# Shaping an antibody interface against an SCP2 domain

The target is an SCP2 domain-containing protein from Actinomycetes, possibly a single domain of a longer chain. Its site combines helical surface with a short strand and neighboring loops, and the binder is an antibody Fv.

Target sequence: MTPAVLRDLVNADEALVRRGRLVRGTVRIDVGGERWYLTIEQGRIAEAGTEVPGGAQTRLSLSAGQEEWDAFWEAEPRPGHHDLMALLRRRVLTVEGDTHLFMSHLRYIKDVLEKPRSVATRRIPS

Starting Fv: VH: EVQLVESGAEVKKPGSSVKVSCMASGGKIEWYATSWVRQAPGQGLEWMGGIFIFLDDTNYAQKFQGRVTITADASTSTVYMELSSLRSEDTAVYYCARALSTKTLTSTAKPLGVWGQGTTVTVSS VL: QSALTQPASLSGSPGQSITISCSGSSSDFGGSAPFSWYQQHPGKAPKLIIYDNTKRPSGVSDRLSGSKSGTTASLTISGLQAEDEADYYCSSEDSSNRLVFGGGTKLTVL

Backbone model:
């Protein structure tokens, strides 16, 4: 999973883009030791990458360890790993910056961050 | 710009319960942690517990666990504190207080930036 | 009494500086727990004057400053004035994510 793949998954979902039409700014996702920058314009991800966007200040950052994101992005996540709010309550996800942006657009942010599940590996060894 | 308006003074008998309300005049209460703090006559401040609806997080001081219940109704912008099995030492001023809006979403134990005027609860025979 | 220890009373003269200490144990309060301070005049609700160890809310005089070393916080009031006569409470979050207040310090300005 890369920021560019996440961008393409989100932008292909017209309903999701519309749900986020009031969302703009750069959001940083810390995936273990790697930083993803998503520049959002009216719900569409205009730029996605690992380099800091020029001239724009990050409005919001969401940080968790690689293992927590790996569990969250499974096709069928376990209880406690399924929901961003569960990660927050367990204190394994940190949300910093414009926290009102996060709270007021929670559904959009959840749906964006759940998009990697749509391409998760379907074959699970038993 | 936010004001917290508490319900009026109460006189209660030992063994009864009291429920104090705290209505916010601005901002959505689900986006802020709200605490209840009491102060007995001539005594210091004592944290009783707090609620943060957004995180579905309610936490109580150990001393009050089992006797205090904090709830909220977002549709009326009101937070409630109910204290049961009242005793004379529960005579105090009960404050509601709203936590600062911080850069992080964590817990109910945050600096308390806005305070109600307090509700006097008197417990006497 | 409280897990946060403050002197019960302090006094100072107008124009002087005074420092109120607030000490907790490392087992109850980790080295990273932030401290806040509240001022309370008689008959009034408490008012937040310092948060995150050193920060002042809007409208709080720059004569009031906070600091922290380990699990000990300090509130310094410079240029004491009659209006500074009040009760002062420190607070922090304990290891169980519960808010704790110190016992309070009555400051008298003579």
């Amino acid at each position: 999973m890369t920021p560019a793949v996440l961008r393409d998954l989100v932008n292909a979902d017209e309903a999701l883009v519309r749900r986020g039409r009031l969302v703009r700014g750069t959001v940083r996702i810390d995936v273990g030791g790697e930083r993803w920058y998503l520049t959002i314009e009216q719900g569409r991800i205009a730029e996605a990458g690992t380099e800091v966007p020029g001239g724009a200040q990050t409005r919001l950052s969401l940080s968790a360890g690689q293992e927590e994101w790996d569990a969250f992005w499974e096709a069928e996540p376990r209880p406690g790993h399924h929901d961003l709010m569960a990660l927050l309550r367990r204190r394994v996800l940190t949300v910093e910056g414009d926290t009102h942006l996060f709270m007021s657009h929670l559904r959009y942010i959840k749906d964006v961050l759940e998009k990697p599940r749509s391409v998760a590996t379907r074959r699970i060894p038993s | 710009e936010v004001q917290l308006v508490e319900s009026g003074a109460e006189v209660k008998k030992p063994g009864s319960s009291v429920k104090v309300s705290c209505m916010a005049s601005g901002g959505k209460i689900e986006w802020y942690a709200t605490s209840w703090v009491r102060q007995a006559p001539g005594q210091g401040l004592e944290w009783m517990g707090g609620i943060f609806i957004f995180l579905d997080d309610t936490n109580y001081a150990q001393k009050f666990q089992g006797r205090v219940t904090i709830t909220a109704d977002a549709s009326t912008s009101t937070v409630y504190m109910e204290l049961s099995s009242l005793r004379s030492e529960d005579t105090a001023v009960y404050y509601c207080a709203r936590a600062l809006s911080t850069k992080t979403l964590t817990s109910t134990a945050k600096p308390l930036g806005v305070w109600g005027q307090g509700t006097t609860v008197t417990v006497s025979s | 009494q409280s897990a946060l220890t403050q002197p019960a009373s302090l006094s100072g003269s107008p124009g002087q500086s005074i420092t109120i200490s607030c000490s907790g144990s490392s087992s109850d309060f980790g080295g990273s727990a932030p401290f806040s301070w509240y001022q309370q005049h008689p008959g009034k609700a408490p008012k937040l004057i310092i948060y995150d160890n050193t920060k002042r809310p809007s409208g709080v005089s720059d004569r009031l400053s906070g600091s922290k070393s380990g699990t000990t916080a300090s509130l310094t009031i410079s240029g004491l004035q009659a209006e500074d006569e009040a009760d002062y409470y420190c607070s922090s979050e304990d290891s169980s994510n519960r808010l704790v207040f110190g016992g309070g310090t009555k400051l008298t300005v003579l």

All complexes here are modeled, and all binding outcomes are predictions rather than measurements. Binder residues carry H: (heavy chain) or L: (light chain) and are numbered sequentially along each chain. Target residues have no prefix.

At the start, CDR-H3 runs along the target's V95 to H100 stretch, while CDR-H1 and CDR-H2 lie against the helices. Each variant is built on the running best, initially the starting Fv.

## CDR-H3 and the target strand

Against the running best, H:Y32L + H:L105N + L:N97P likely loses on binding by a wide margin. Originally, H:L105 pairs its backbone with V95 and nestles against V95, T99, F102 and M103. H:Y32 in CDR-H1 rests on H100, and L:N97 in CDR-L3 grazes R91. The variant has no reliable pose, so its contacts are unknown. Placing polar asparagine in a largely hydrophobic patch is a plausible cost, though the other substitutions may contribute.

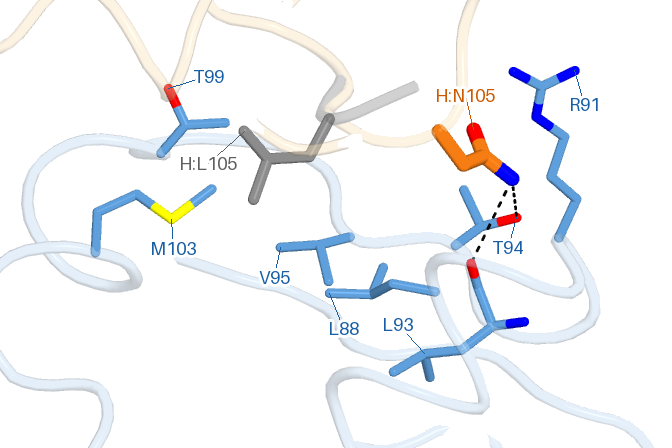
H:L105N near target L88, V95, T99 and M103, with the old side chain gray, the new one orange and target residues blue. Each close-up shows one of several predicted models, with close polar atoms joined by dashes; the description keeps to bonds found in a majority of the models.

H:D57E + H:K103V + H:L105S versus the running best gives a large predicted advantage to the running best. H:D57 has no lasting target contact, and H:K103 bonds to G97 backbone to backbone. The model cannot place this variant with confidence. Valine retains the backbone groups needed at H:103, but serine is too small and polar to replace leucine's packing, which makes H:L105S the likelier culprit.

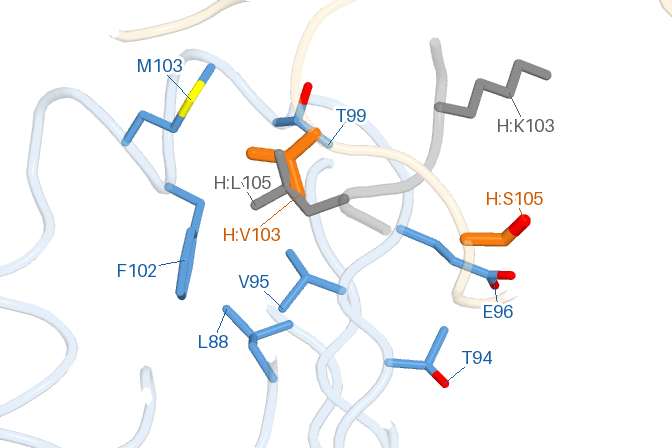
H:L105S and H:K103V overlaid on the earlier pose, near target V95, E96, F102 and M103.

## CDR-H2 and the helical surface

H:L55Y + H:D56T, compared with the running best, is predicted to reduce affinity sharply. H:L55 leans on L88, while H:D56 only brushes R89. No trustworthy pose emerges. Tyrosine may be too bulky beside L88, and threonine removes a negative charge near an arginine.

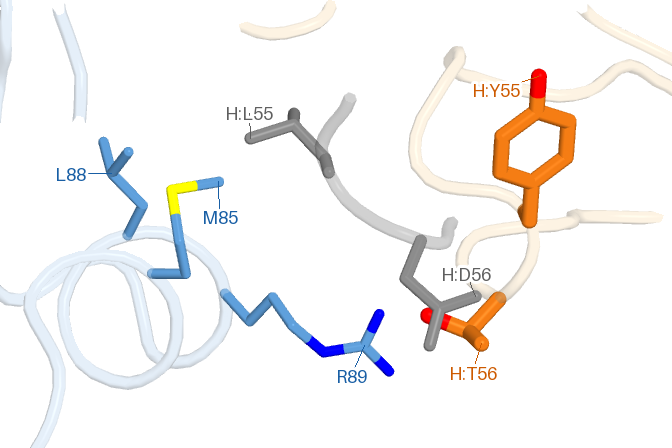
H:L55Y and H:D56T overlaid on the earlier pose, beside target M85, L88 and R89.

Against the running best, H:F52G + H:D56N likely loses heavily on binding. The original residues make only glancing contact, H:F52 with M103 and H:D56 with R89, so direct contacts hardly explain the result. The variant's placement is uncertain. Replacing an aromatic ring with flexible glycine may loosen the loop that presents H:F54.

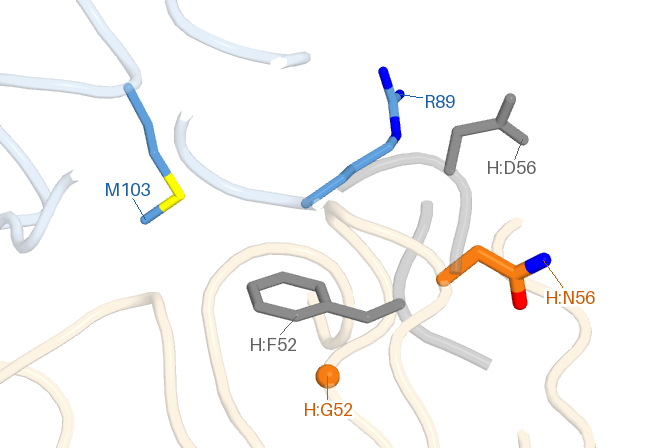
H:D56N and H:F52G with target R89 and M103.

For H:F52T + H:F54I + H:L55W versus the running best, predicted binding strongly favors the running best. H:F54 normally fits among M85, F102, M103 and L106, flanked by H:F52 near M103 and H:L55 on L88. The variant finds no dependable pose. Isoleucine is hydrophobic but lacks phenylalanine's reach and flat face, and the smaller threonine and larger tryptophan could further disturb the fit.

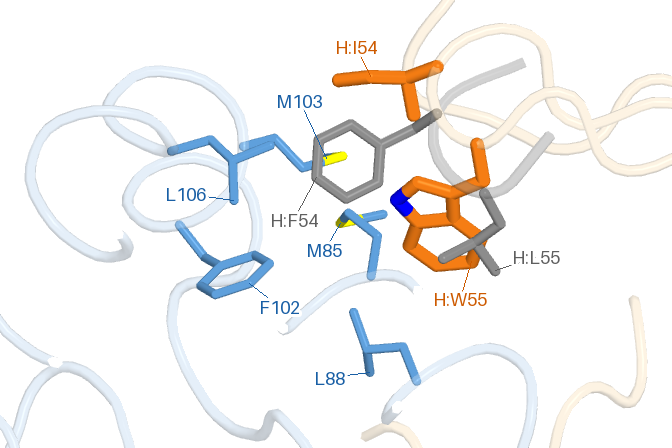
H:F54I and H:L55W overlaid on the earlier pose, among target M85, L88, F102, M103 and L106.

## CDR-H1 and the flanks of CDR-H3

H:W31F + H:T106R is predicted to enhance affinity over the running best. Phenylalanine lies against H100, M103 and S104, just as tryptophan did, so a smaller ring appears sufficient. Neither threonine nor arginine at H:106 holds a stable target contact here. The contacts therefore leave the gain unexplained. Both substitutions carry forward.

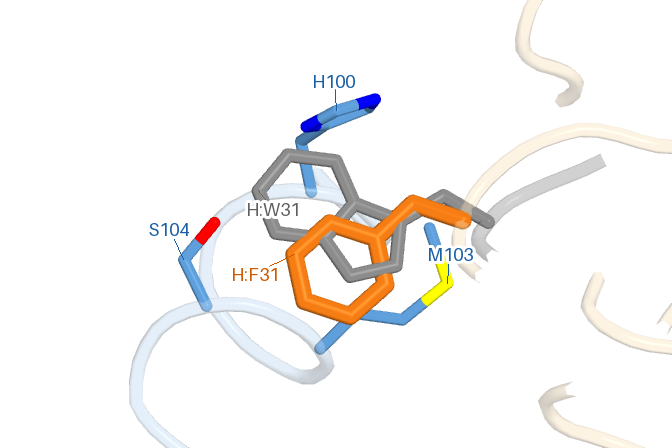
H:W31F beside target H100, M103 and S104.

Against the running best, H:T102A + H:K110L + L:E93R likely wins on binding. Alanine keeps the hydrogen bond from H:102 to T99, which uses the backbone and needs no threonine hydroxyl. H:110 and L:93 do not engage the target before or after. Elsewhere, H:T104 gains a hydrogen bond to E96, and H:L105 extends its packing to L88. This suggests that CDR-H3 seats better, although no single substitution can be credited. All three carry forward.

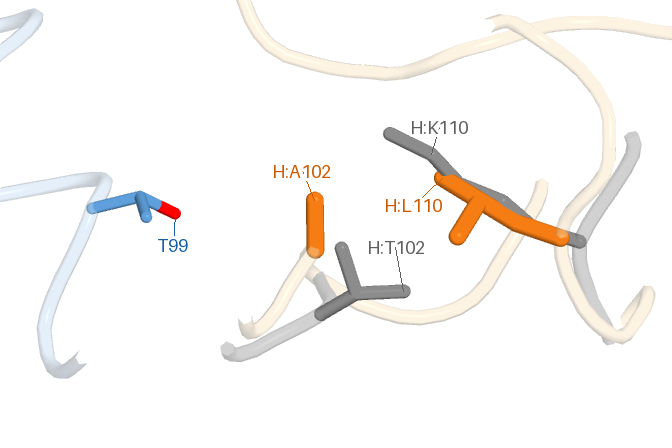
H:T102A and H:K110L, with target T99.

## Around target H100 and R91

H:S101R + L:N97D versus the running best gives the predicted binding advantage to the variant. At H:101, serine's hydrogen bond to H100 gives way to arginine lying against that histidine. At L:97, a passing touch on R91 becomes a salt bridge. Aspartate is close to asparagine in size and adds a complementary charge, so either new interaction could help. The pair joins the running best.

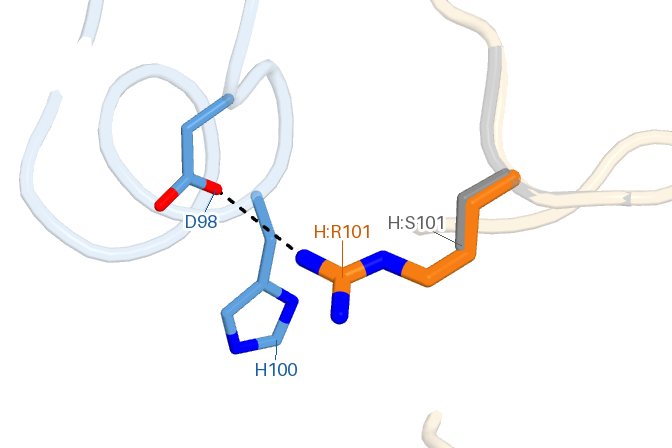
H:S101R near target D98 and H100.

H:R101T + L:D97R, compared with the running best, is predicted to reduce affinity. Threonine only skims T99 and H100, losing arginine's packing on the histidine. Meanwhile, the salt bridge at L:97 is replaced by a positive charge close to the positive R91. Lost packing and repulsion probably both matter, but this variant cannot separate them.

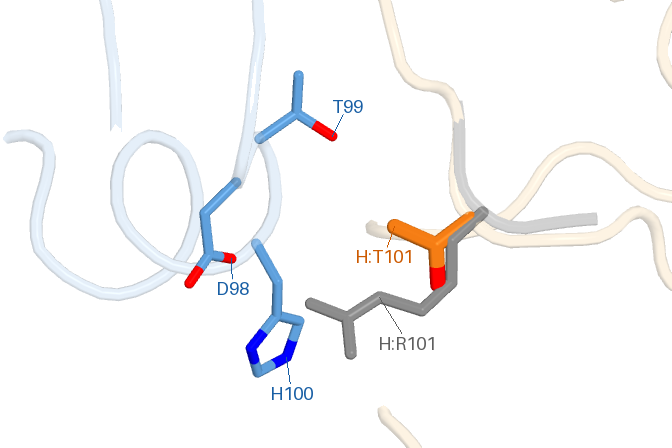
H:R101T near target D98, T99 and H100.

Against the running best, H:R101P + H:A102S likely loses on binding. Proline gives up the contact with H100, while serine preserves the backbone bond to T99. Farther along, H:T104 loses both its hydrogen bond and its packing with E96, and H:L105 no longer pairs with the V95 backbone. Proline's restricted geometry may pull the loop out of alignment.

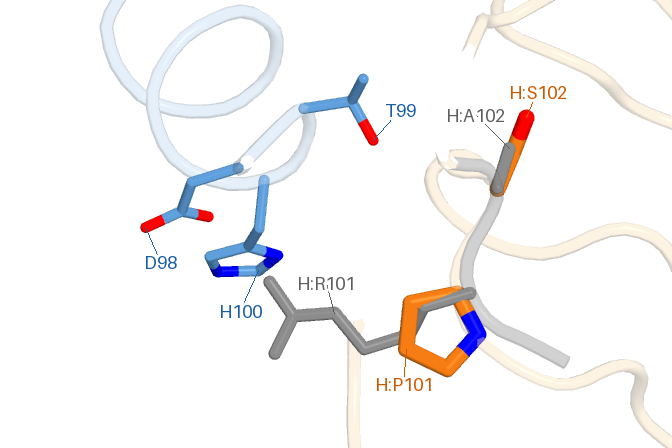
H:A102S and H:R101P near target D98, T99 and H100.

## The strand edge and adjoining hydrophobic patch

With H:K103N + H:R106Q + H:S107E versus the running best, the running best has a large predicted advantage. Asparagine keeps the backbone bond to G97. H:R106, which by now sits near the like-charged R91, becomes a glutamine that hydrogen-bonds through its backbone to R91, bonds to the L93 backbone and rests on T94. Glutamate at H:107 loses serine's faint contact with R91.

However, H:T104 abandons E96 for a hydrogen bond to the V95 backbone, and H:L105 loses M103. The new contacts apparently fail to repay this shift at the center of the loop.

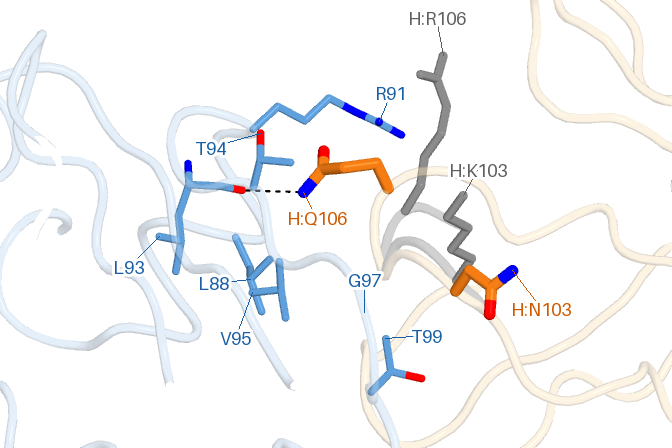
H:K103N and H:R106Q near target R91, L93, T94, V95 and G97.

H:F31I + H:T104W + L:D97A is predicted to bind much more weakly than the running best. It removes the ring that now rests on M103 and S104, the hydroxyl suited to bonding with E96, and the charge paired with R91. The resulting pose is unreliable. Any of these losses could matter, as could tryptophan's bulk beside the strand.

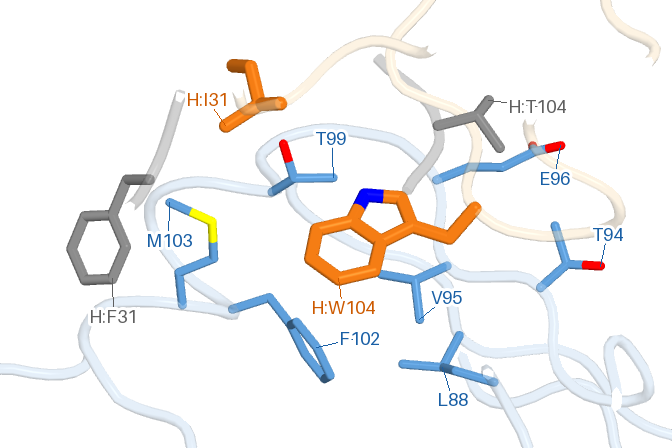
H:T104W and H:F31I near target V95, E96, F102 and M103.

Against the running best, H:F31E + H:F54Y likely suffers a large loss in binding. Glutamate puts a charge where phenylalanine covered M103 and S104. Tyrosine adds a hydroxyl to the ring that sat among M85, F102, M103 and L106. Both may be too polar for these surfaces, though no convincing pose is available to check this.

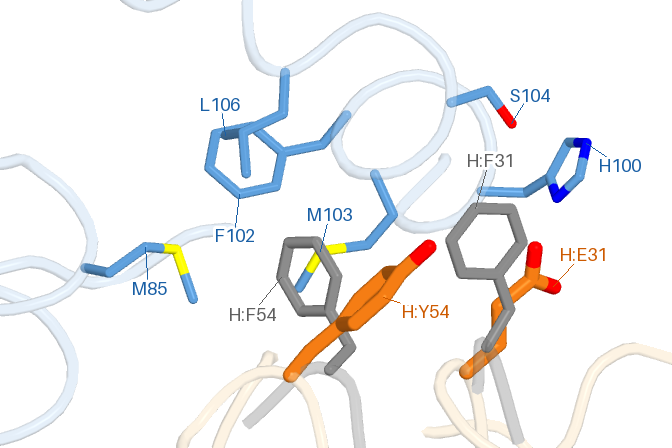
H:F54Y and H:F31E near target M85, F102, M103, S104 and L106.

For H:F54M + H:L105H versus the running best, the predicted advantage lies heavily with the running best. Flexible methionine replaces the ring contacting M85, F102, M103 and L106. Polar histidine replaces the leucine lodged against L88, V95, T99, F102 and M103. The model again settles on no clear pose, plausibly because both hydrophobic anchors change together.

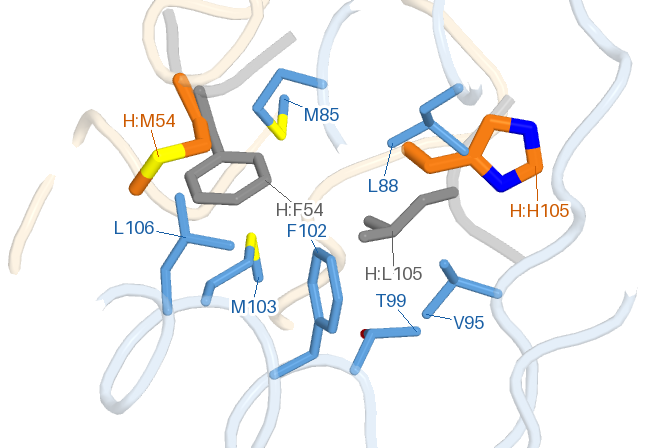
H:L105H and H:F54M overlaid on the earlier pose, among target M85, L88, V95, F102 and M103.

## What the target wants

The best design carries H:W31F + H:S101R + H:T102A + H:T106R + H:K110L + L:E93R + L:N97D. It is predicted to bind far better than the start, and its interface is modeled with confidence.

Final Fv: VH: EVQLVESGAEVKKPGSSVKVSCMASGGKIEFYATSWVRQAPGQGLEWMGGIFIFLDDTNYAQKFQGRVTITADASTSTVYMELSSLRSEDTAVYYCARALRAKTLRSTALPLGVWGQGTTVTVSS VL: QSALTQPASLSGSPGQSITISCSGSSSDFGGSAPFSWYQQHPGKAPKLIIYDNTKRPSGVSDRLSGSKSGTTASLTISGLQAEDEADYYCSSRDSSDRLVFGGGTKLTVL

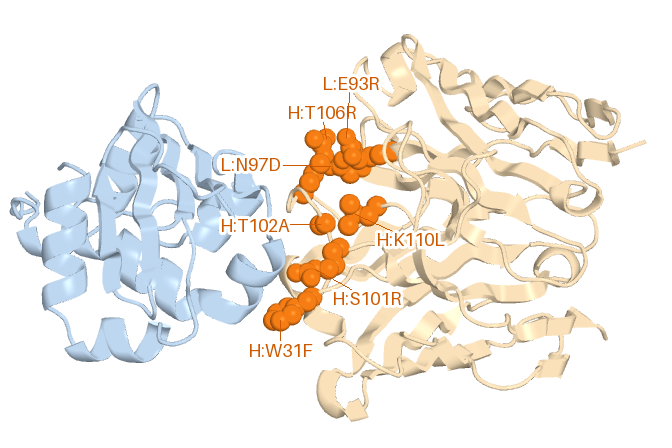
The final complex, with the target pale blue, the binder pale orange and side chains that differ from the start as orange spheres.

The predictions favor H:F54 and H:L105 as hydrophobic anchors around F102 and M103, supported by aromatic rings at H:31 and H:52. They also favor a CDR-H3 backbone that bonds to T99, G97 and V95 through H:102, H:103 and H:105. Alanine suffices at H:102, and the small hydroxyl-bearing H:T104 suits E96. At the edges, the preferred residues are a long arginine at H:101 against H100 and an aspartate at L:97 facing R91.

The predictions disfavor polar or reshaped anchors, bulkier aromatics at H:55 or H:104, glycine at H:52, proline at H:101 and positive charge at L:97. Like charge is not always decisive, since H:R106 remains near R91. Because every variant combines substitutions, these individual preferences are inferences. The most consistent pattern is that predicted gains keep both anchors and the alignment of CDR-H3 intact.